An antibody at this site has to satisfy several kinds of chemistry at once. Small alanines and glycines leave the target's backbone within reach, aromatic rings offer greasy surfaces, and arginines add positive charge. The target is a DUF6504 domain-containing protein from Bacillota, possibly a single domain of it, and the binder is an antibody Fv.

Target sequence: MGLVDQPVQAWADAQGRPAAFLWRGVRRRVVEILDEWRELGRWWEGDPPEERYVYRVRTEDGGVYEIEYRRPAGRWFLYKVWD

Starting Fv: VH: EVKLHQSGAELVNPGASVKISCKAPGYLFNIFSTEWVKQRPGHGLEWIGEIKPDSGETNYNEKFKDKATFTADTSSNTAYMQLSSLTSDDSAVYYCAKVQFHYWGQGTTVTVSS VL: DIELTQSPSSMYASLGERVTITCKASQDIGDFLNWFQQKPGKSPKTLIYHADSLDDGVPSRFSGSGSGQDYSLIISSLEFEDMGIYYCLQLDDSPLTFGGGTKLELK

Backbone model:
């Protein structure tokens, strides 16, 4: 399991869920949403206010990732890679 | 089915300005950019630019940076595009879109009188 | 800017015919490509996103394929309601750009 926490380019389906993302030059096609939830940022640690729509996904190559859409930035992030 | 609602048709004089609205359901408005698209008869589709709802961050197609101004109002789930200094070349149907173009508005026809 | 070249610009086809429309990008766009249908007097409707993913409510006779610079929209068996203009859009790089359109008419 590796923490990444980097912006990624991603595609959404009609429900706004991640359908694919680009990581390390490779398109990762999502085949399953394993879990989804909302998180608030760590405002109690002085971080800027943030809301995250988090998705744990399995990709076509068998990988498992945590991808999230962050507000107010309006951007997708790859948060975590699972082994 | 989810639909984006745009303001009605406009007939305006050269040199005037118009402001077009695009309203979406709150859950779509709050988490995705609003895209703006121009369609002239015989000229296909042109991307004007986009605005992020929370930050107000804009990204304009260079061709339209002196023509269009985007704003957004999160309290009303409505994005706006103002077109300034109108000429006959601005006569077109204007669309909004959301969620990477999964959803489109019905279009707003702007006609600049000659 | 990334240029998208659609082919053909217009075509006639018969009911039940397999129809293929192509979109060629001036550079690799990484499957960041959508296909839209527009009927006269209506707004565009998304058919395909991410090059080959069928959007919600779109009939299964529509499909997308391709990668890199070369993409296709396929209608496996043409129906009367499929008349209209088809556009591709690249979402890889700003400014976002559309293809010139392909008008599909019934023979």
């Amino acid at each position: 399991m590796g923490l990444v926490d980097q912006p990624v380019q991603a595609w959404a389906d009609a429900q706004g869920r991640p359908a694919a993302f680009l990581w390390r030059g490779v398109r990762r096609r999502v085949v399953e949403i394993l879990d989804e939830w909302r998180e608030l940022g760590r405002w109690w640690e002085g971080d800027p206010p943030e809301e995250r729509y988090v998705y744990r996904v399995r990709t076509e190559d068998g990988g498992v990732y945590e991808i999230e859409y962050r507000r107010p930035a309006g951007r997708w992030f790859l948060y975590k890679v699972w082994d | 089915e989810v639909k984006l609602h745009q303001s009605g048709a406009e007939l305006v004089n050269p040199g005037a300005s118009v402001k077009i609205s695009c309203k979406a359901p709150g859950y779509l408005f709050n988490i995705f950019s609003t895209e703006w698209v121009k369609q002239r008869p015989g000229h296909g589709l042109e991307w004007i630019g986009e605005i992020k709802p929370d930050s107000g961050e804009t990204n304009y197609n260079e061709k339209f940076k002196d023509k269009a101004t985007f704003t957004a109002d999160t309290s009303s789930n409505t994005a706006y595009m103002q077109l300034s200094s109108l000429t006959s070349d601005d006569s077109a149907v204007y669309y909004c879109a959301k969620v990477q173009f999964h959803y489109w508005g019905q279009g707003t026809t702007v006609t600049v009188s000659s | 800017d990334i240029e998208l070249t659609q082919s053909p610009s217009s075509m006639y086809a018969s009911l039940g015919e397999r129809v293929t429309i192509t979109c060629k990008a001036s550079q690799d766009i990484g499957d960041f490509l959508n296909w839209f249908q527009q009927k006269p007097g209506k707004s565009p409707k998304t058919l395909i996103y991410h090059a080959d993913s069928l959007d919600d409510g779109v009939p299964s006779r529509f499909s997308g394929s391709g990668s890199g610079q070369d993409y296709s929209l396929i209608i496996s068996s043409l129906e009367f309601e499929d008349m209209g203009i088809y556009y591709c859009l690249q979402l890889d790089d700003s400014p976002l750009t559309f293809g010139g359109g392909t008008k599909l008419e019934l023979k």

All structures and binding effects here come from computation, and none is an experimental measurement. Numbering is sequential along each chain. Antibody residues are marked heavy or light, and unmarked residues belong to the target.

We begin with light D55E, in CDR-L2, where the aspartate only grazes Ala14. Predicted binding is essentially unchanged. The glutamate also grazes Ala14, and although nearby contacts shift, its extra length apparently finds no use. The starting design remains the current lead.

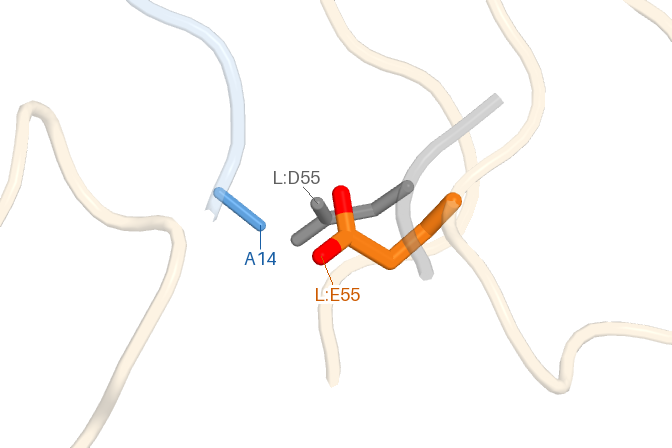
Light D55E beside Ala14, with the old side chain in gray, the new one in orange and target residues in blue. Only one of the repeated predictions is pictured each time, with dashes for its possible hydrogen bonds; a bond that most other predictions lack is treated as absent in the text.

Next comes heavy N30W+V99I. In CDR-H1, heavy Asn30 makes a backbone hydrogen bond to Arg71, while in CDR-H3, heavy Val99 brushes Ala12, Asp13, Ala14 and Gly16. The variant is predicted to bind more tightly and becomes the current lead. The tryptophan has no lasting target contact and the isoleucine brushes the same residues, so neither explains the gain directly. Light Tyr49 and light Leu91 now pack against Trp11, which may reflect a better overall fit.

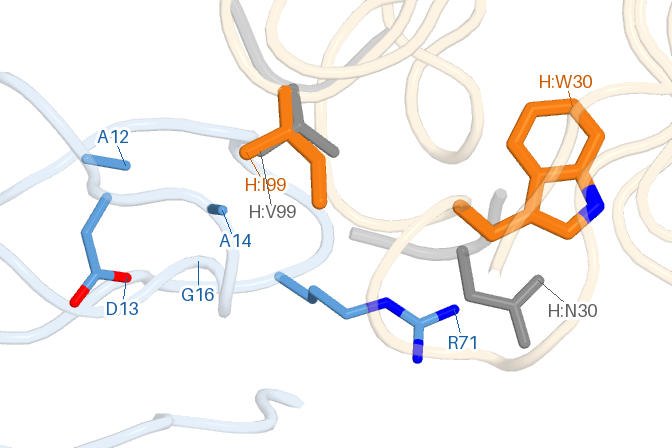
Heavy N30W+V99I with Ala12, Asp13, Ala14, Gly16 and Arg71.

Light F32S+L91K replaces two residues that rest on Trp11, one in CDR-L1 and one in CDR-L3; the phenylalanine also touches Gln9. Predicted binding is greatly reduced, and the pair is dropped. The variant cannot be placed reliably on the target. A small hydroxyl and a charged amine are probably poor replacements for hydrophobic cover on an indole ring, though their separate effects are unknown.

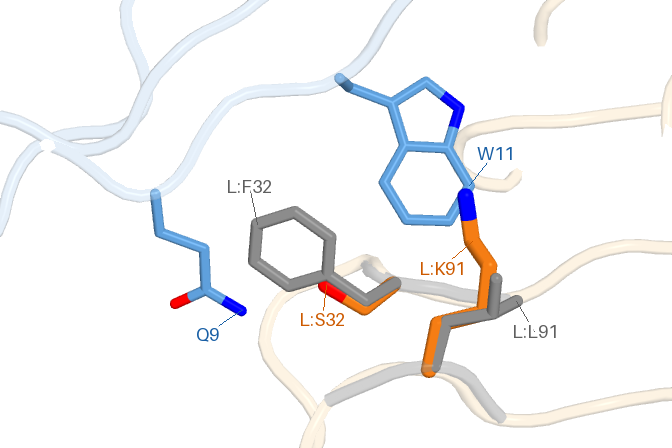
Light F32S+L91K laid onto the earlier design's pose, with Gln9 and Trp11.

In heavy L28T+I31F, the leucine being replaced skims Gln15 and Tyr53. The isoleucine packs against Tyr53, Tyr69 and Arg71, and its backbone hydrogen-bonds to Tyr69. The score is about level, so the current lead stands. Threonine makes no persistent contact, and phenylalanine reproduces the isoleucine's contacts, suggesting room for a ring but little reward.

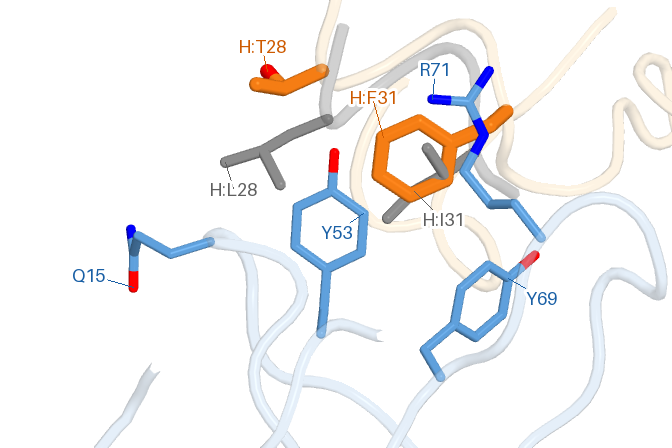
Heavy L28T+I31F with Gln15, Tyr53, Tyr69 and Arg71.

Heavy Y27R+S55D+Q100M touches all three heavy loops. Heavy Tyr27 grazes Tyr53 and heavy Ser55 grazes Pro72, while heavy Gln100 packs on Trp11 and hydrogen-bonds to the backbone of Ala10 and Ala12. Together the changes are expected to hurt, and none is kept. The arginine bonds to the Gln15 backbone, and the aspartate still only grazes Pro72. Methionine retains the Trp11 packing but loses the hydrogen bonds, a plausible cost that this triple change cannot isolate.

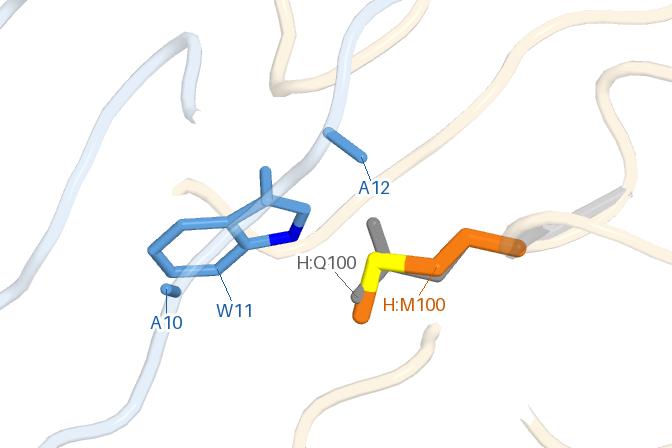
Heavy Q100M with Ala10, Trp11 and Ala12.

Heavy D54N alters a CDR-H2 aspartate that forms a salt bridge with Arg71 and leans on Pro72. This variant is predicted to bind more weakly and is set aside. Asparagine keeps the Pro72 contact, but the salt bridge disappears, as does one between heavy Glu57 and Arg75. Since the amide is nearly the size of the carboxylate, charge is probably what matters here.

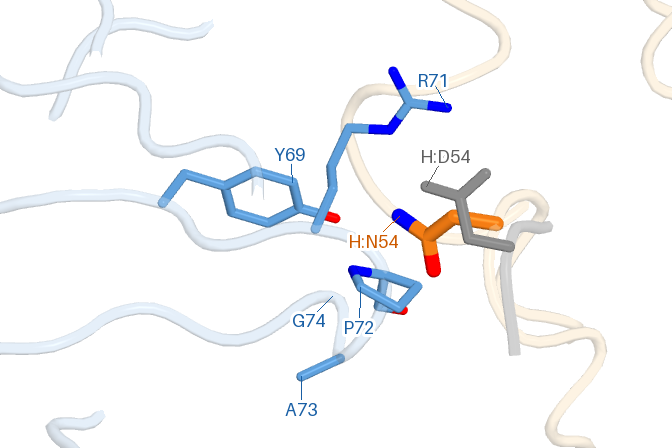
Heavy D54N with Tyr69 and Arg71 through Gly74.

Heavy Q100S shortens the glutamine that spans Ala10, Trp11 and Ala12. It is inferior by the score, so glutamine stays. Serine holds the Ala12 backbone but reaches neither Ala10 nor Trp11, and light Tyr49 and light His50 also lose their Trp11 packing. Thinner cover on that ring may account for the decline.

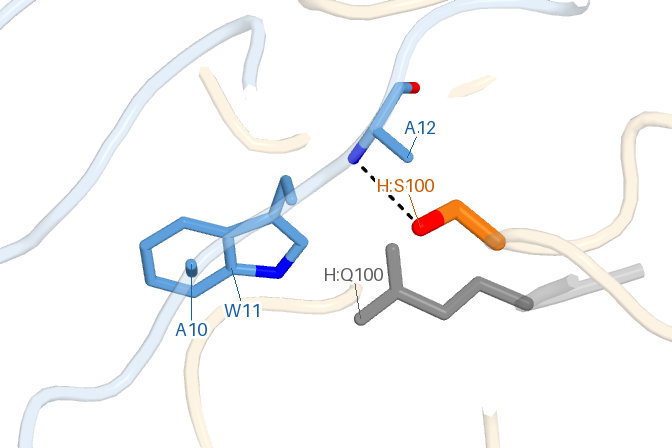
Heavy Q100S with Ala10, Trp11 and Ala12.

Now consider heavy F32W with light H50M+L91I. In the current lead, heavy Phe32 lies against Gly16, Tyr69 and Trp76, light His50 against Trp11 and Ala20, and light Leu91 against Trp11. Predicted binding is improved, and all three changes carry forward. The tryptophan covers Ala10, Trp11, Ala12, Gly16 and Trp76 and hydrogen-bonds to the Gly16 backbone. Methionine packs on Ala20 and Arg29, bonding to the latter through its own backbone, while isoleucine stays on Trp11. A broad ring with a hydrogen-bond donor should suit a patch of small residues, but the credit belongs to the set.

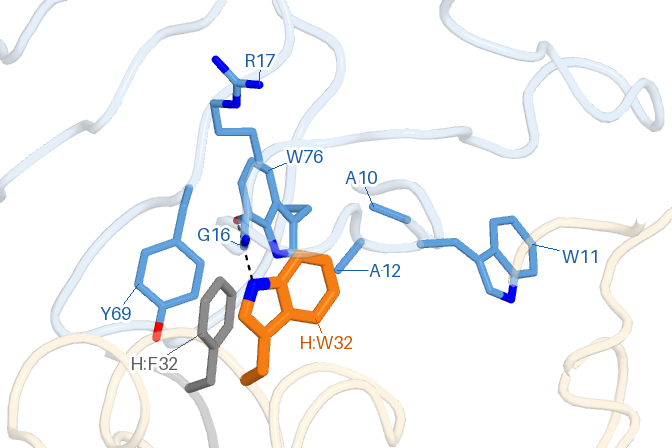
Heavy F32W with Ala10, Trp11, Ala12, Gly16, Arg17, Tyr69 and Trp76.

Heavy I31L+W32G with light G30N removes that broad ring. It also replaces heavy Ile31, now only brushing Gly16, Tyr69 and Trp76, and light Gly30, which skims Arg27. Predicted binding is about the same, and the current lead is retained. The glycine makes a backbone hydrogen bond to Tyr69, the leucine grazes Gln15 and Tyr69, and the asparagine packs on Leu22. These contacts may compensate, or the tryptophan may matter less than its footprint suggests.

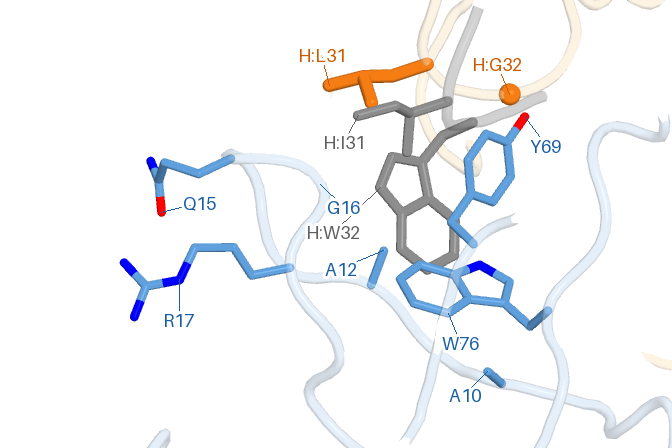
Heavy I31L+W32G with Ala10, Ala12, Gln15, Gly16, Arg17, Tyr69 and Trp76.

Heavy W32G with light M50H removes the same ring along with the methionine lying on Ala20 and Arg29. The combination is expected to hurt and is not adopted. Glycine again bonds to Tyr69, while histidine returns to Trp11 and Ala20 without engaging Arg29. Because the previous variant tolerated the glycine, suspicion falls on losing the methionine, perhaps in combination with losing the ring.

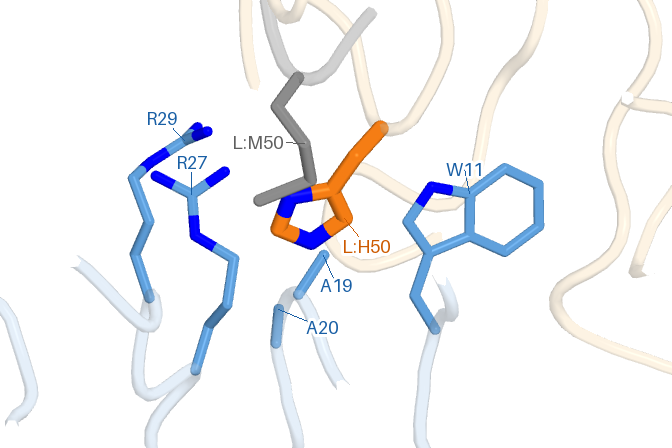
Light M50H with Trp11, Ala19, Ala20, Arg27 and Arg29.

Heavy H102V replaces a CDR-H3 histidine that hydrogen-bonds to the Ala12 backbone and packs on Asp13 and Ala14. The variant is predicted to bind more weakly, so histidine remains. Valine keeps only the Ala14 contact, and heavy Gln100 loses its bonds to Ala10 and Ala12 as well. A nonpolar side chain cannot satisfy backbone polar groups, and the histidine may also help position its neighbor.

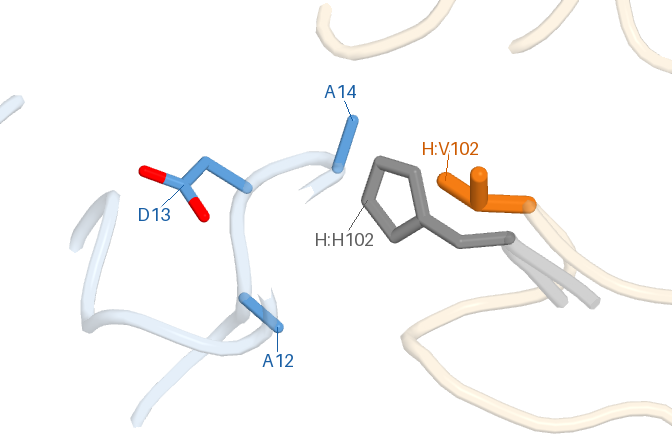
Heavy H102V with Ala12, Asp13 and Ala14.

Heavy W32G with light G30N+M50H recombines earlier changes, replacing the tryptophan over Ala12 and Gly16, the glycine near Arg27 and the methionine on Arg29. By the score it is inferior, and the current lead holds. The new glycine bonds to Tyr69, the asparagine finds no stable partner, and the histidine packs on Trp11, Ala20 and Arg27. Adding the asparagine thus fails to rescue the other two changes, and the missing Arg29 contact is again a possible cause.

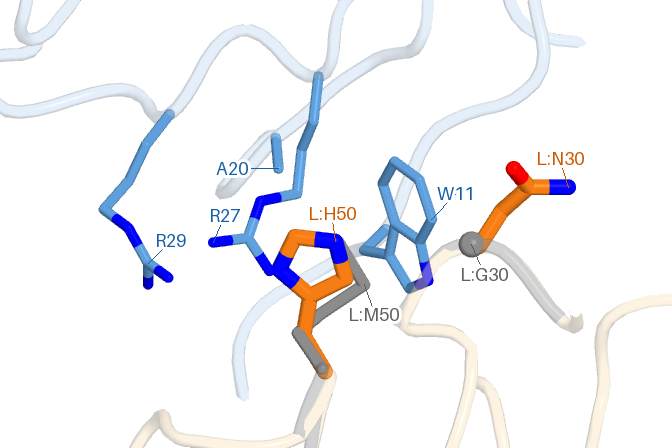
Light G30N+M50H with Trp11, Ala20, Arg27 and Arg29, the old binder laid onto the new pose.

Heavy Q100S returns, now in the background containing heavy Trp32, where the glutamine still bonds to Ala10 and Ala12 and packs on Trp11. This time predicted binding is roughly unchanged, and glutamine stays. Serine both bonds to and packs on Ala12. Heavy Trp32 touches Ala10 and Trp11 in the current lead, which may make the glutamine's reach less necessary.

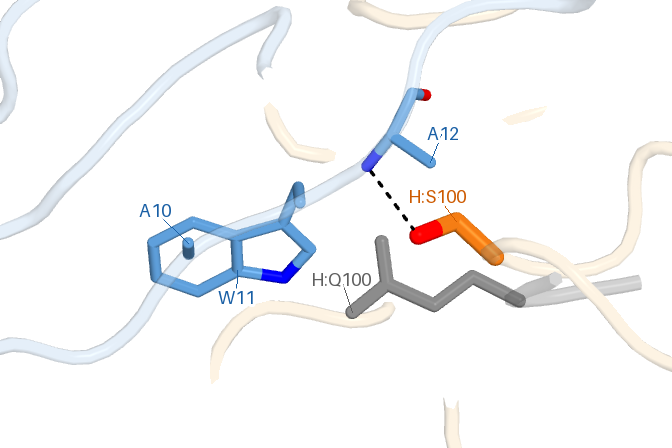
Heavy Q100S in the newer background, with Ala10, Trp11 and Ala12.

Heavy Q100D puts a carboxylate in place of that same amide along Ala10, Trp11 and Ala12. The change is expected to help, and the variant becomes the current lead. Aspartate gives up the Ala10 bond but hydrogen-bonds to the Ala12 backbone and packs on both Trp11 and Ala12. No other residue tried here combines those contacts, so its intermediate length and polar tip may fit best. It forms no salt bridge.

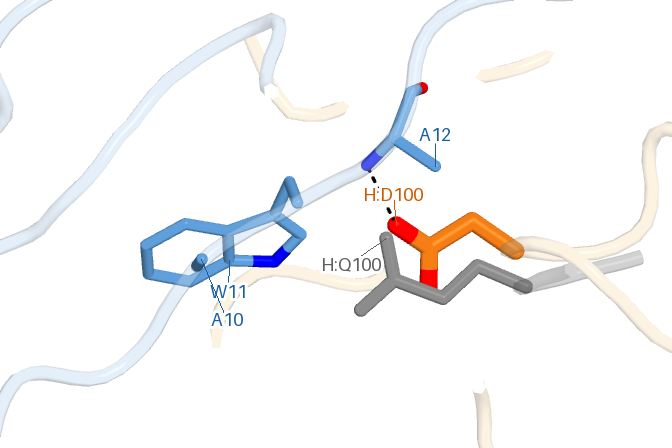
Heavy Q100D with Ala10, Trp11 and Ala12.

Light D31G removes a CDR-L1 aspartate that by now only grazes Arg29. Predicted binding is little changed, and the aspartate is kept. Glycine makes no sustained contact, suggesting that an acid merely near an arginine contributes little.

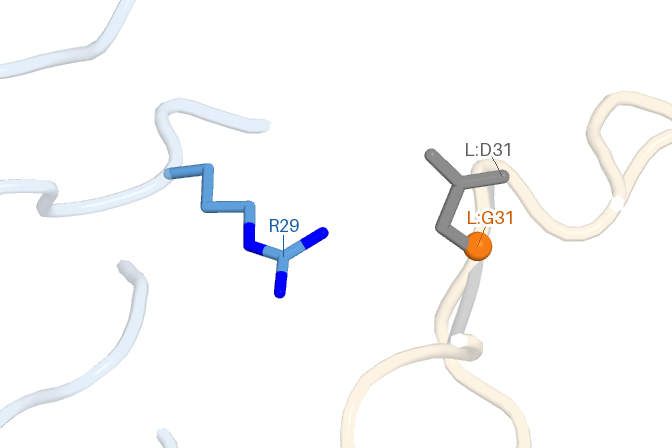
Light D31G beside Arg29.

The best design overall carries heavy N30W+F32W+V99I+Q100D and light H50M+L91I. It is far superior to the start by the score, although confidence in its modelled interface is only moderate.

Final Fv: VH: EVKLHQSGAELVNPGASVKISCKAPGYLFWIWSTEWVKQRPGHGLEWIGEIKPDSGETNYNEKFKDKATFTADTSSNTAYMQLSSLTSDDSAVYYCAKIDFHYWGQGTTVTVSS VL: DIELTQSPSSMYASLGERVTITCKASQDIGDFLNWFQQKPGKSPKTLIYMADSLDDGVPSRFSGSGSGQDYSLIISSLEFEDMGIYYCLQIDDSPLTFGGGTKLELK

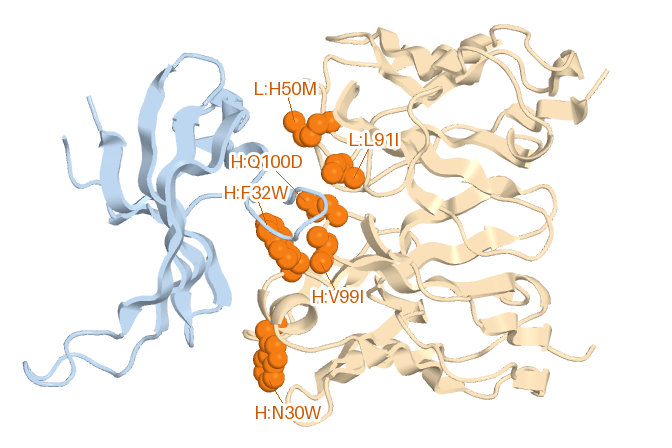
The final complex, with the target in pale blue, the binder in pale orange and side chains that differ from the start as orange spheres.

The predictions favor a binder that covers Trp11 and hydrogen-bonds to the backbone beside it. That means hydrophobic residues at light 32 and 91, a short polar residue at heavy 100, preferably aspartate, and histidine at heavy 102 to hold Ala12. Tryptophan at heavy 32 and methionine at light 50 are favored together, though neither is tested alone. Heavy Trp30, which packs on Arg71 in the final model, and heavy Ile99, on Gly16, likewise share their credit.

Among the charges, the clearest preference is for an acid at heavy 54 facing Arg71. Light Asp52 and light Asp92 also pair with Arg29 and Arg27 in the final model, but remain untested. The predictions argue against neutralizing heavy 54, putting nonpolar side chains where CDR-H3 meets the Ala12 backbone, or making both light 32 and 91 polar. Changes at the fringe, such as light 31 and 55, are expected to do little.